Side-chain swaps in a nanobody designed against a bacterial DUF427 protein

The target was a bacterial DUF427 domain-containing protein.

Target sequence: MWKYTGRERPSFAEEPGPGQESVWDYPRPPEVVACDSLVEVQLGAAMLVSTRQSQRVLETASPPTYYLPPDAVDWSLLVKTADRSFCEWKGAATYWALAYDSKKVPVAWSYEGPSERFASIDGFLSCYPGRIACFVDGERVQPQPGEFYGGWVTSTIAGPVKGGPGTGHW

Starting nanobody, numbered sequentially along the chain: QVQLVETGGGLVQPGGSLRLSCTASGFTYKILVETWYRQAPGKQRELVAVIITGSGSTNYTDSVRGRFTISRDNTKNMVYLQMNSLKPEDTAVYYCNVDGVKSWGQGTQVTVSS

In silico complex, binder last:
């Protein structure tokens, strides 16, 4: 049973300003919500993704994770890596590196065949904002704190967000 | 305001060397991928070299592999392209580019002539 579920903001939550949303209002269990913001992922001058048809996974305490439709991705810029993981809810994850990165460091992932709750992100690509440049409505996305988290921090969300020291139980 | 400034071009004989520099300024975010492109007269701009800042990985178009080296000085926020064994076919305007910049600098002219 989660301590925080989005029903009531904890006392330490920041008050969202005009045009902001609080991560403490996001639900648990997580929800997938369609998003029409312009999302761009760039590799220097090259455009890996440009779309207004993303899906956001929203979970209490976390910045949104953006999932991008595969038909908007330039797959020639990516190669699969040997990395694999499994999420009970989202299924098996495939990891992707930049095609010209000889070290094959993962910059993105996708889930194939996720459970019904996450069916709308089947095959969608999500990126680590700390490893590849991601933009929402022209704003450069900042990475969520922590090496394992792929959340997208923008000026439109109010925190504090999970991932820093002392936040593991959020 | 983001600015990209390329320097170090010039006229050189075949077999010579040049070192190009790129200064990227005005960023409020961490640069993750840096590139050099070139454009010869009457041709499209083509990718020459890539450096991935975090991993240090580099890659090159086939025609320059083994002759050109891209590198970065993190303390000066500068990117270099060392060009050795230059050929007339390398004659072009050279441009750098970085994450999130959709425009181009003025570039720097490299001319390799006998």
């Amino acid at each position: 049973m989660w301590k925080y579920t989005g029903r009531e903001r904890p006392s330490f939550a920041e008050e969202p300003g005009p045009g902001q949303e609080s991560v403490w209002d996001y639900p648990r269990p997580p929800e997938v919500v369609a998003c029409d913001s312009l999302v761009e992922v760039q590799l220097g001058a090259a455009m890996l993704v440009s779309t207004r048809q993303s899906q956001r996974v929203l979970e209490t305490a976390s910045p949104p994770t953006y999932y991008l439709p595969p038909d908007a991705v330039d797959w020639s810029l990516l190669v699969k890596t040997a990395d694999r993981s499994f999420c009970e809810w989202k299924g098996a994850a495939t990891y992707w590196a930049l095609a010209y990165d000889s070290k094959k460091v993962p910059v993105a992932w996708s889930y194939e065949g996720p459970s019904e709750r996450f069916a709308s992100i089947d095959g969608f690509l999500s990126c680590y904002p700390g490893r590849i440049a991601c933009f929402v409505d022209g704003e450069r996305v900042q990475p969520q704190p922590g090496e394992f988290y792929g959340g997208w921090v923008t000026s439109t969300i109010a925190g504090p967000v999970k991932g820093g020291p002392g936040t593991g139980h959020w | 305001q983001v600015q990209l400034v390329e320097t170090g071009g010039g006229l050189v004989q075949p077999g010579g060397s040049l070192r190009l520099s790129c200064t990227a300024s005005g960023f409020t975010y961490k640069i993750l991928v840096e590139t050099w492109y070139r454009q010869a007269p009457g041709k499209q701009r083509e990718l020459v070299a890539v450096i991935i800042t975090g991993s240090g990985s580099t890659n090159y178009t086939d025609s320059v592999r083994g002759r050109f080296t891209i590198s970065r000085d993190n303390t000066k926020n500068m990117v270099y392209l060392q060009m050795n064994s230059l050929k007339p076919e390398d004659t072009a305007v050279y441009y750098c580019n970085v994450d999130g910049v959709k425009s181009w600098g003025q570039g720097t002219q490299v001319t390799v002539s006998s």

All structures and binding effects described here were computed predictions, not measurements.

The first variant carried N97V in CDR3, where the asparagine rested against target A45. The swap was predicted to be harmless but brought no advantage, so the starting design remained the reference. Valine touched target G44 as well as A45, and binder L32 reached target G130. This small, nonpolar patch apparently had no need for an amide.

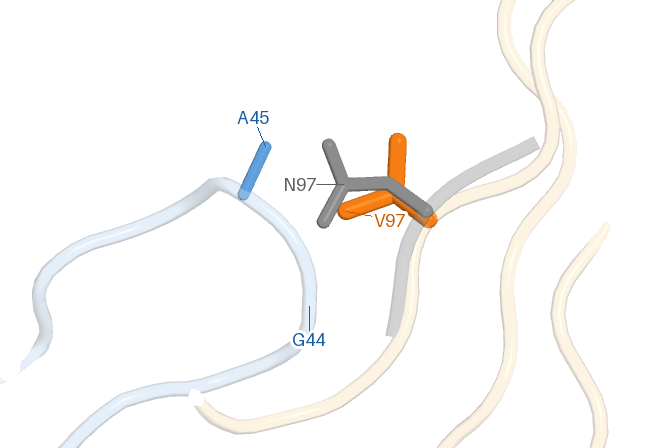
N97V beside target G44 and A45, with the old side chain in gray, the new one in orange and target residues in blue. Throughout, dashed lines are the polar contacts of just the one model drawn; the text counts only contacts that most of the models share.

V33P/S55N altered CDR1 and CDR2. V33 only grazed target L43, G44, L98 and Y100, while S55 formed a backbone hydrogen bond with target K103. The pair was predicted to be very harmful and was dropped. No reliable binding pose emerged. Proline may have distorted the backbone, or asparagine may have crowded the K103 loop, but the two effects could not be separated.

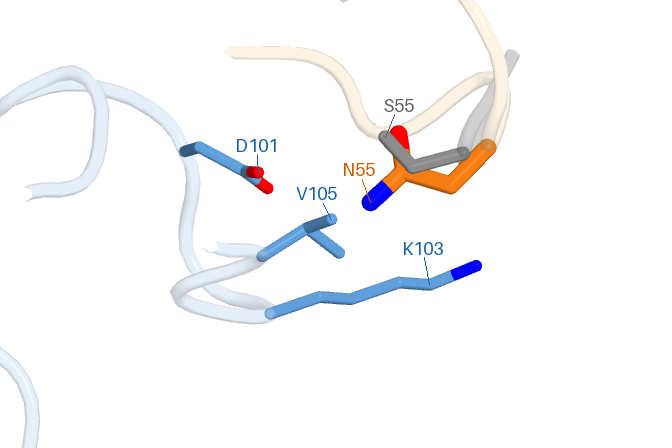
S55N laid onto the reference pose, near target D101, K103 and V105.

D99L replaced a CDR3 aspartate that lay against target A133. This single swap was predicted to be severely harmful, and the aspartate stayed. The nanobody could no longer be placed with confidence, which suggested that the site needed a short or negatively charged side chain despite its nonpolar neighbour.

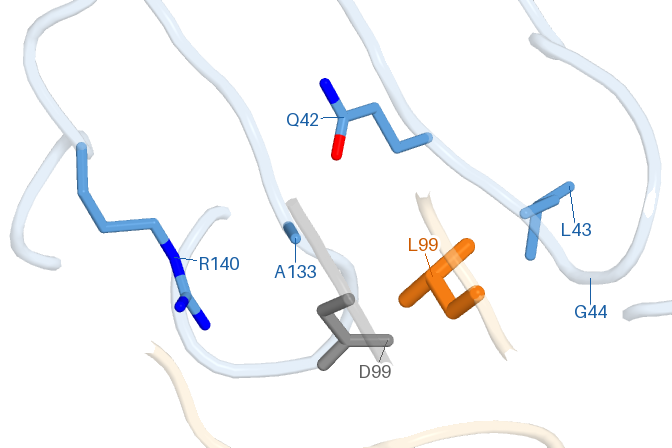
D99L with target Q42, L43, G44, A133 and R140.

S57K/K102E changed two polar contacts: the hydrogen bond from S57 in CDR2 to target D101, and the salt bridge from K102 in CDR3 to target E40. The variant was predicted to be highly harmful and was rejected. It too lacked a dependable pose. Glutamate would face a like charge at E40, and lysine may have been too long for the serine's place.

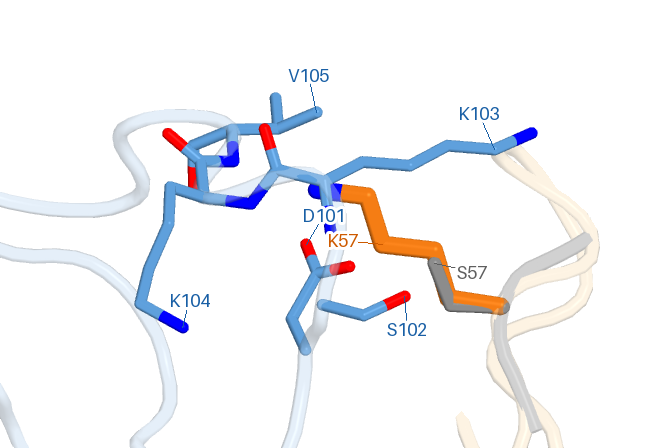
S57K laid onto the reference pose, beside the target loop from D101 to V105.

V50I lengthened a CDR2 side chain that leaned on target Y100. It was predicted to be helpful, and the variant became the reference. Isoleucine kept Y100 and also reached target L43, while binder S55 gained a hydrogen bond to target D101. The extra carbon probably filled a nonpolar gap more completely.

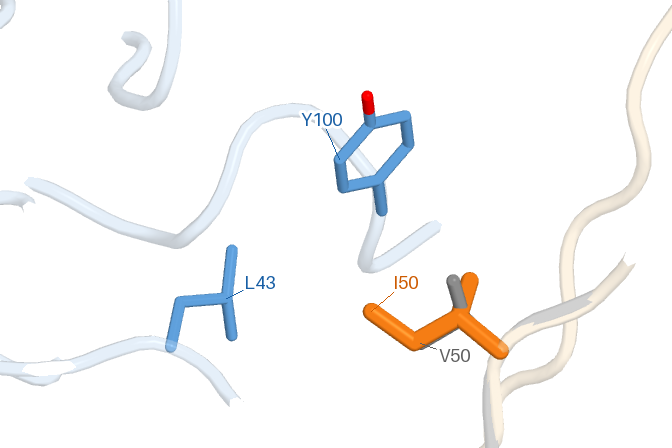
V50I with target L43 and Y100.

N97V/K102R involved the CDR3 residues that touched target A45 and paired with target E40, respectively. Together the swaps were predicted to be very helpful, and both entered the reference. V97 covered G44 and A45, and R102 kept the salt bridge while also lying against target M47. Binder Y37 gained a hydrogen bond to the backbone of A45, binder V101 gained a backbone hydrogen bond to target Q42, and binder T35 met G44, although I50 lost L43. Because N97V alone had been neutral in the starting design, the likelier contributor was arginine, whose broad, flat tip can both pair and pack. It was not tested alone, however.

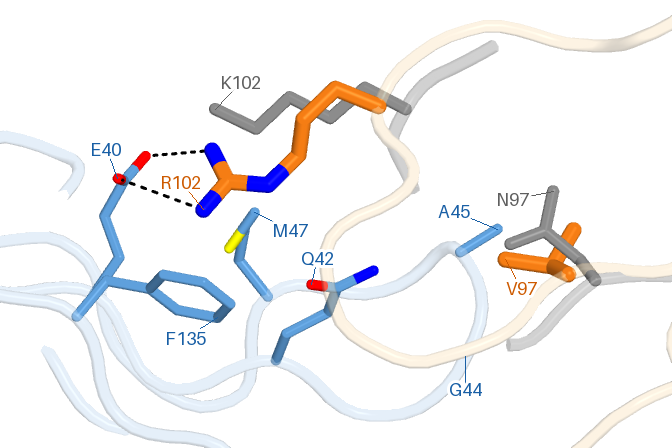
N97V/K102R with target E40, Q42, G44, A45, M47 and F135.

In L32Q/S57T, the original CDR1 leucine sat against target G130, R131 and I132, and the serine bonded to target D101. The prediction was strongly harmful, leaving the reference unchanged. Glutamine kept the leucine's neighbours and added hydrogen bonds to the G130 backbone and target R140, and threonine retained D101. Binder T35 and R102 lost their contacts with G44 and M47. The contacts did not readily explain so large a decline, though partly burying a polar amide may have cost more than its bonds repaid.

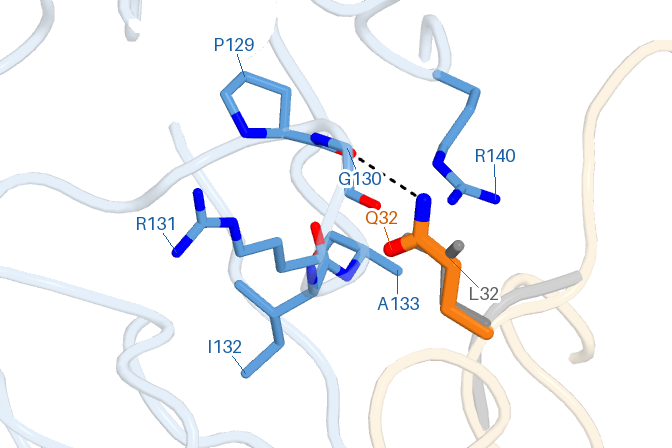
L32Q beside target P129 to A133 and R140.

N59Y exchanged a CDR2 asparagine that touched target Y100 and hydrogen-bonded to its backbone. The swap was predicted to be harmless, with no clear gain, and was not adopted. Tyrosine still lay against Y100, but the hydrogen bond disappeared, as did the contact between binder I52 and Y100. The larger ring may have offset those losses.

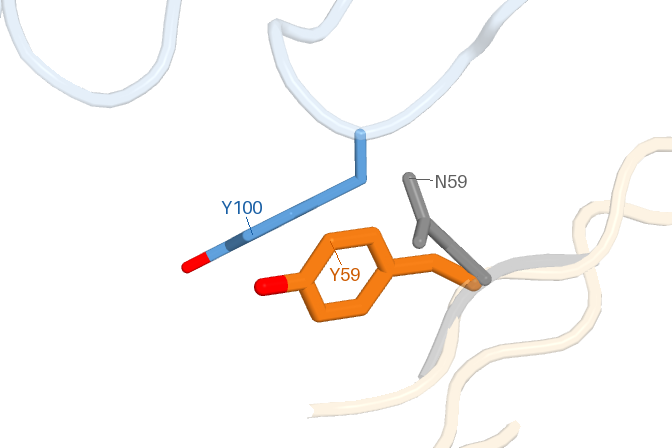
N59Y next to target Y100.

K30A/I50V shortened K30 in CDR1, which bonded through its backbone to target R140, and I50, which touched target Y100. This combination was predicted to be markedly harmful and was set aside. Both of those contacts survived, but binder T35, I52 and R102 lost G44, Y100 and M47, respectively. The earlier benefit of V50I suggested that reversing it contributed, although losing the lysine may also have mattered.

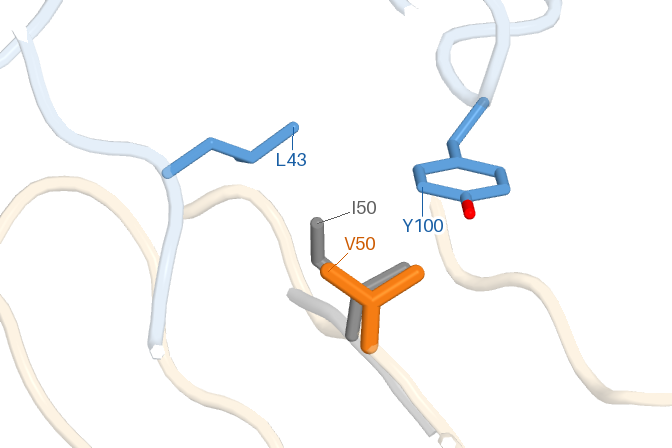
I50V with target L43 and Y100.

L32Y/G100L enlarged the leucine beside target G130, R131 and I132 and the CDR3 glycine whose backbone bonded to target Q42. It was predicted to be very harmful, so neither swap was kept. Tyrosine retained only R131, and L100 touched target F135 instead of bonding to Q42. Binder K30 lost its bond to R140, and binder T35 and L47 lost G44 and Y100. Added bulk at either site could have pushed the loops out of position.

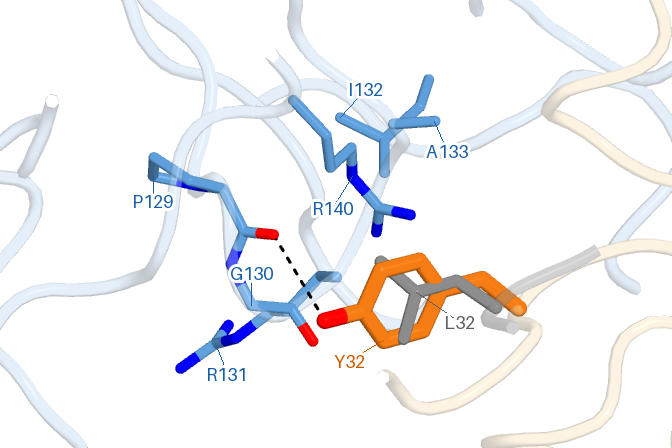
L32Y beside target P129 to A133 and R140.

L32F/D99N changed the same leucine along with D99, which in this reference touched target A133 and formed a salt bridge with target R140. The predicted effect was again severely harmful, and the reference stood. Phenylalanine kept R131 but shifted toward target L98 and V107, while asparagine lost the salt bridge and scarcely reached A133. Binder S57 gained bonds to target S102, and R102 met target F135, but binder K30, T35 and S55 lost R140, G44 and V105. Together with D99L, this suggested a need for negative charge at position 99, though the displaced ring may have shared responsibility.

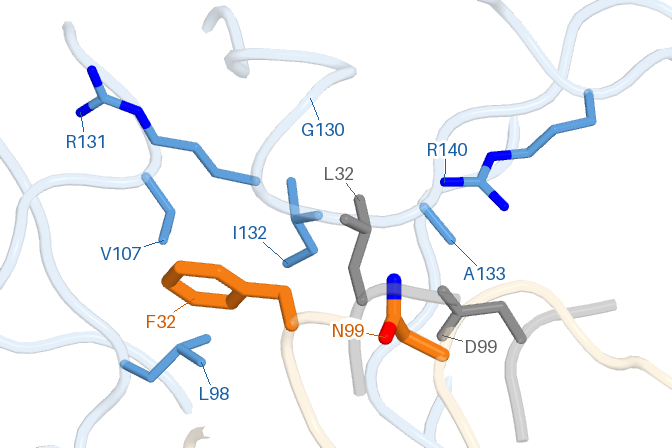
L32F/D99N with target L98, V107, G130 to A133 and R140.

T53S/G54I altered adjacent CDR2 residues, neither of which had a persistent target contact. The pair was predicted to be helpful and was carried into the reference. S53 remained out of contact, whereas I54 settled against target V105 and R131; binder T35 lost G44. New nonpolar packing by isoleucine was the plausible reason, although neither swap was tested separately.

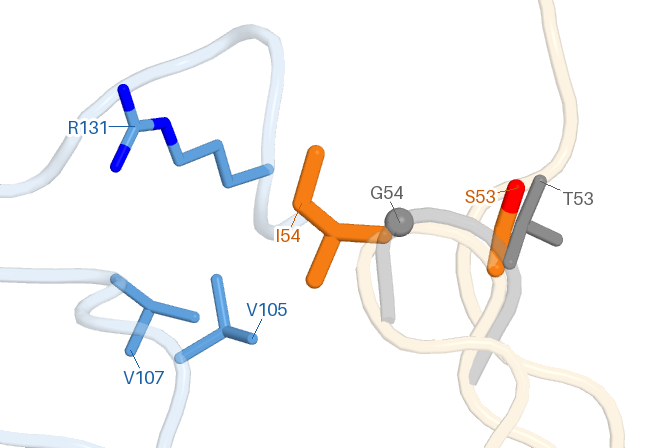
T53S/G54I near target V105, V107 and R131.

L32I/S55T introduced branching close to the backbone at two sites. L32 touched target G130, R131 and I132, while S55 bonded to target D101 and K103 and lay against K103 and V105. These modest changes were predicted to be highly harmful and were discarded. Threonine preserved the serine's contacts and binder I50 regained L43, but I32 lost G130. Binder I54 lost V105, D99 lost its salt bridge, and V101 lost its bond to Q42. A change in shape at either site may have shifted the whole fit.

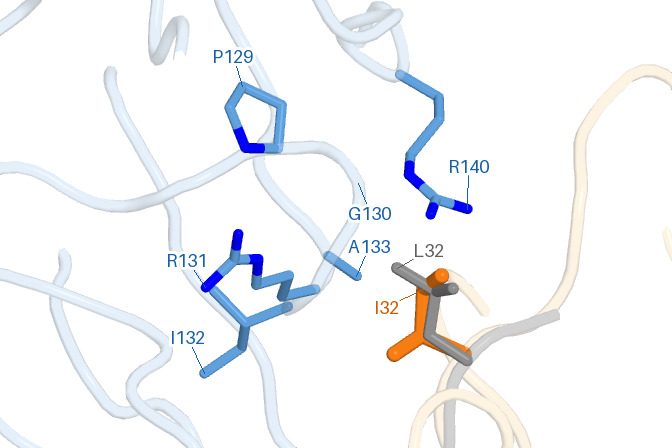
L32I from the L32I/S55T variant, beside target P129 to A133 and R140.

L32I/R102P combined that leucine swap with replacement of the arginine that engaged target E40 and M47. The variant was predicted to be strongly harmful and was not retained. I32 again missed G130, and proline made no lasting contact. Binder D99 bonded to the backbone of target G44 but lost R140, and the hydrogen bonds from binder Y37 and V101 disappeared. Proline removed a charge and probably constrained CDR3, but L32I could also have contributed.

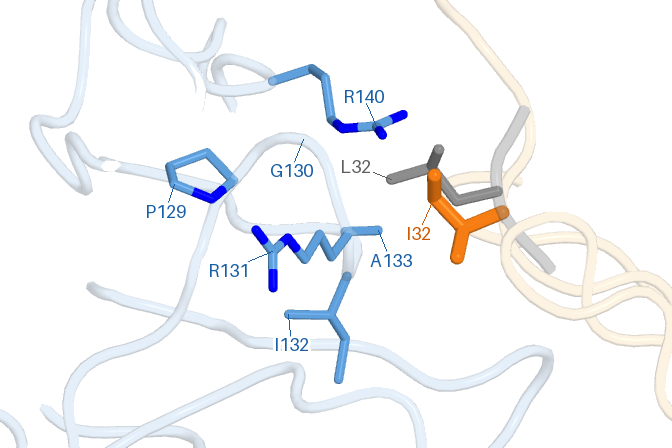
L32I from the L32I/R102P variant, beside target P129 to A133 and R140.

N59D/R102M replaced the asparagine bonded to the backbone of target Y100 and the arginine paired with target E40. It was predicted to be harmful, though less so than the preceding variant, and the reference was kept. D59 touched Y100 without the hydrogen bond, and methionine held neither E40 nor M47. Binder V101 lost Q42, while I50 regained L43. Since N59Y had given up the same hydrogen bond without penalty, the missing salt bridge or the new negative charge at position 59 seemed the likelier cause.

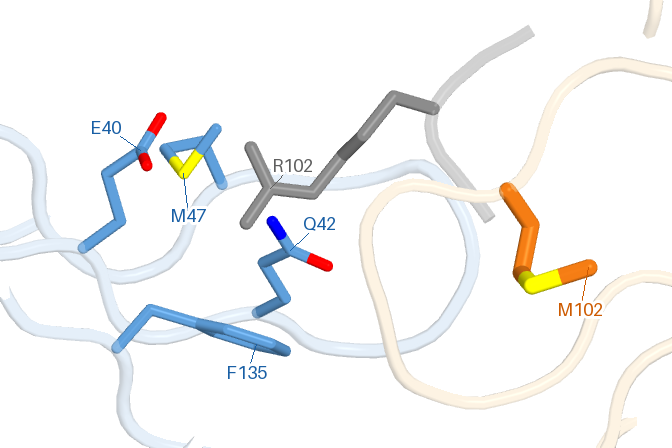
R102M with target E40, Q42, M47 and F135.

The best design overall was V50I/T53S/G54I/N97V/K102R, which had a confidently modelled interface and was predicted to be a large improvement on the start.

Final nanobody: QVQLVETGGGLVQPGGSLRLSCTASGFTYKILVETWYRQAPGKQRELVAIIISISGSTNYTDSVRGRFTISRDNTKNMVYLQMNSLKPEDTAVYYCVVDGVRSWGQGTQVTVSS

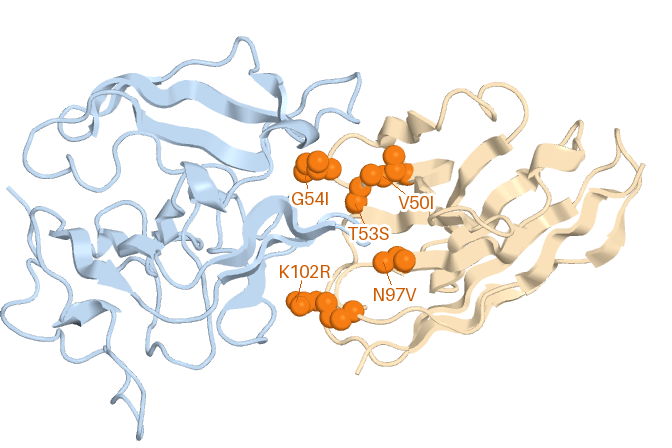
The final complex, with the target in pale blue, the binder in pale orange and side chains that differ from the start as orange spheres.

For this target, the predictions favored two charge pairs from CDR3: binder D99 facing target R140, and a basic residue at binder position 102, probably best arginine, facing target E40 and M47. Between them, binder G100 and V101 held target Q42 through backbone bonds. The predictions also favored aliphatic packing by binder I50 on target Y100, I54 on V105 and R131, and L32 on G130 to I132. Small serines at binder positions 55 and 57 suited target D101, and framework Y37 and W104 covered target A45. Positions 59 and 97 were more permissive, accepting tyrosine and valine, respectively.

The predictions disfavored removing the charge at binder position 99 or 102, replacing L32, enlarging G100 or the two serines, shortening K30 or I50, and introducing proline at 33 or 102. Apart from D99L, these warnings came from paired swaps, so the cost of each individual change remained uncertain.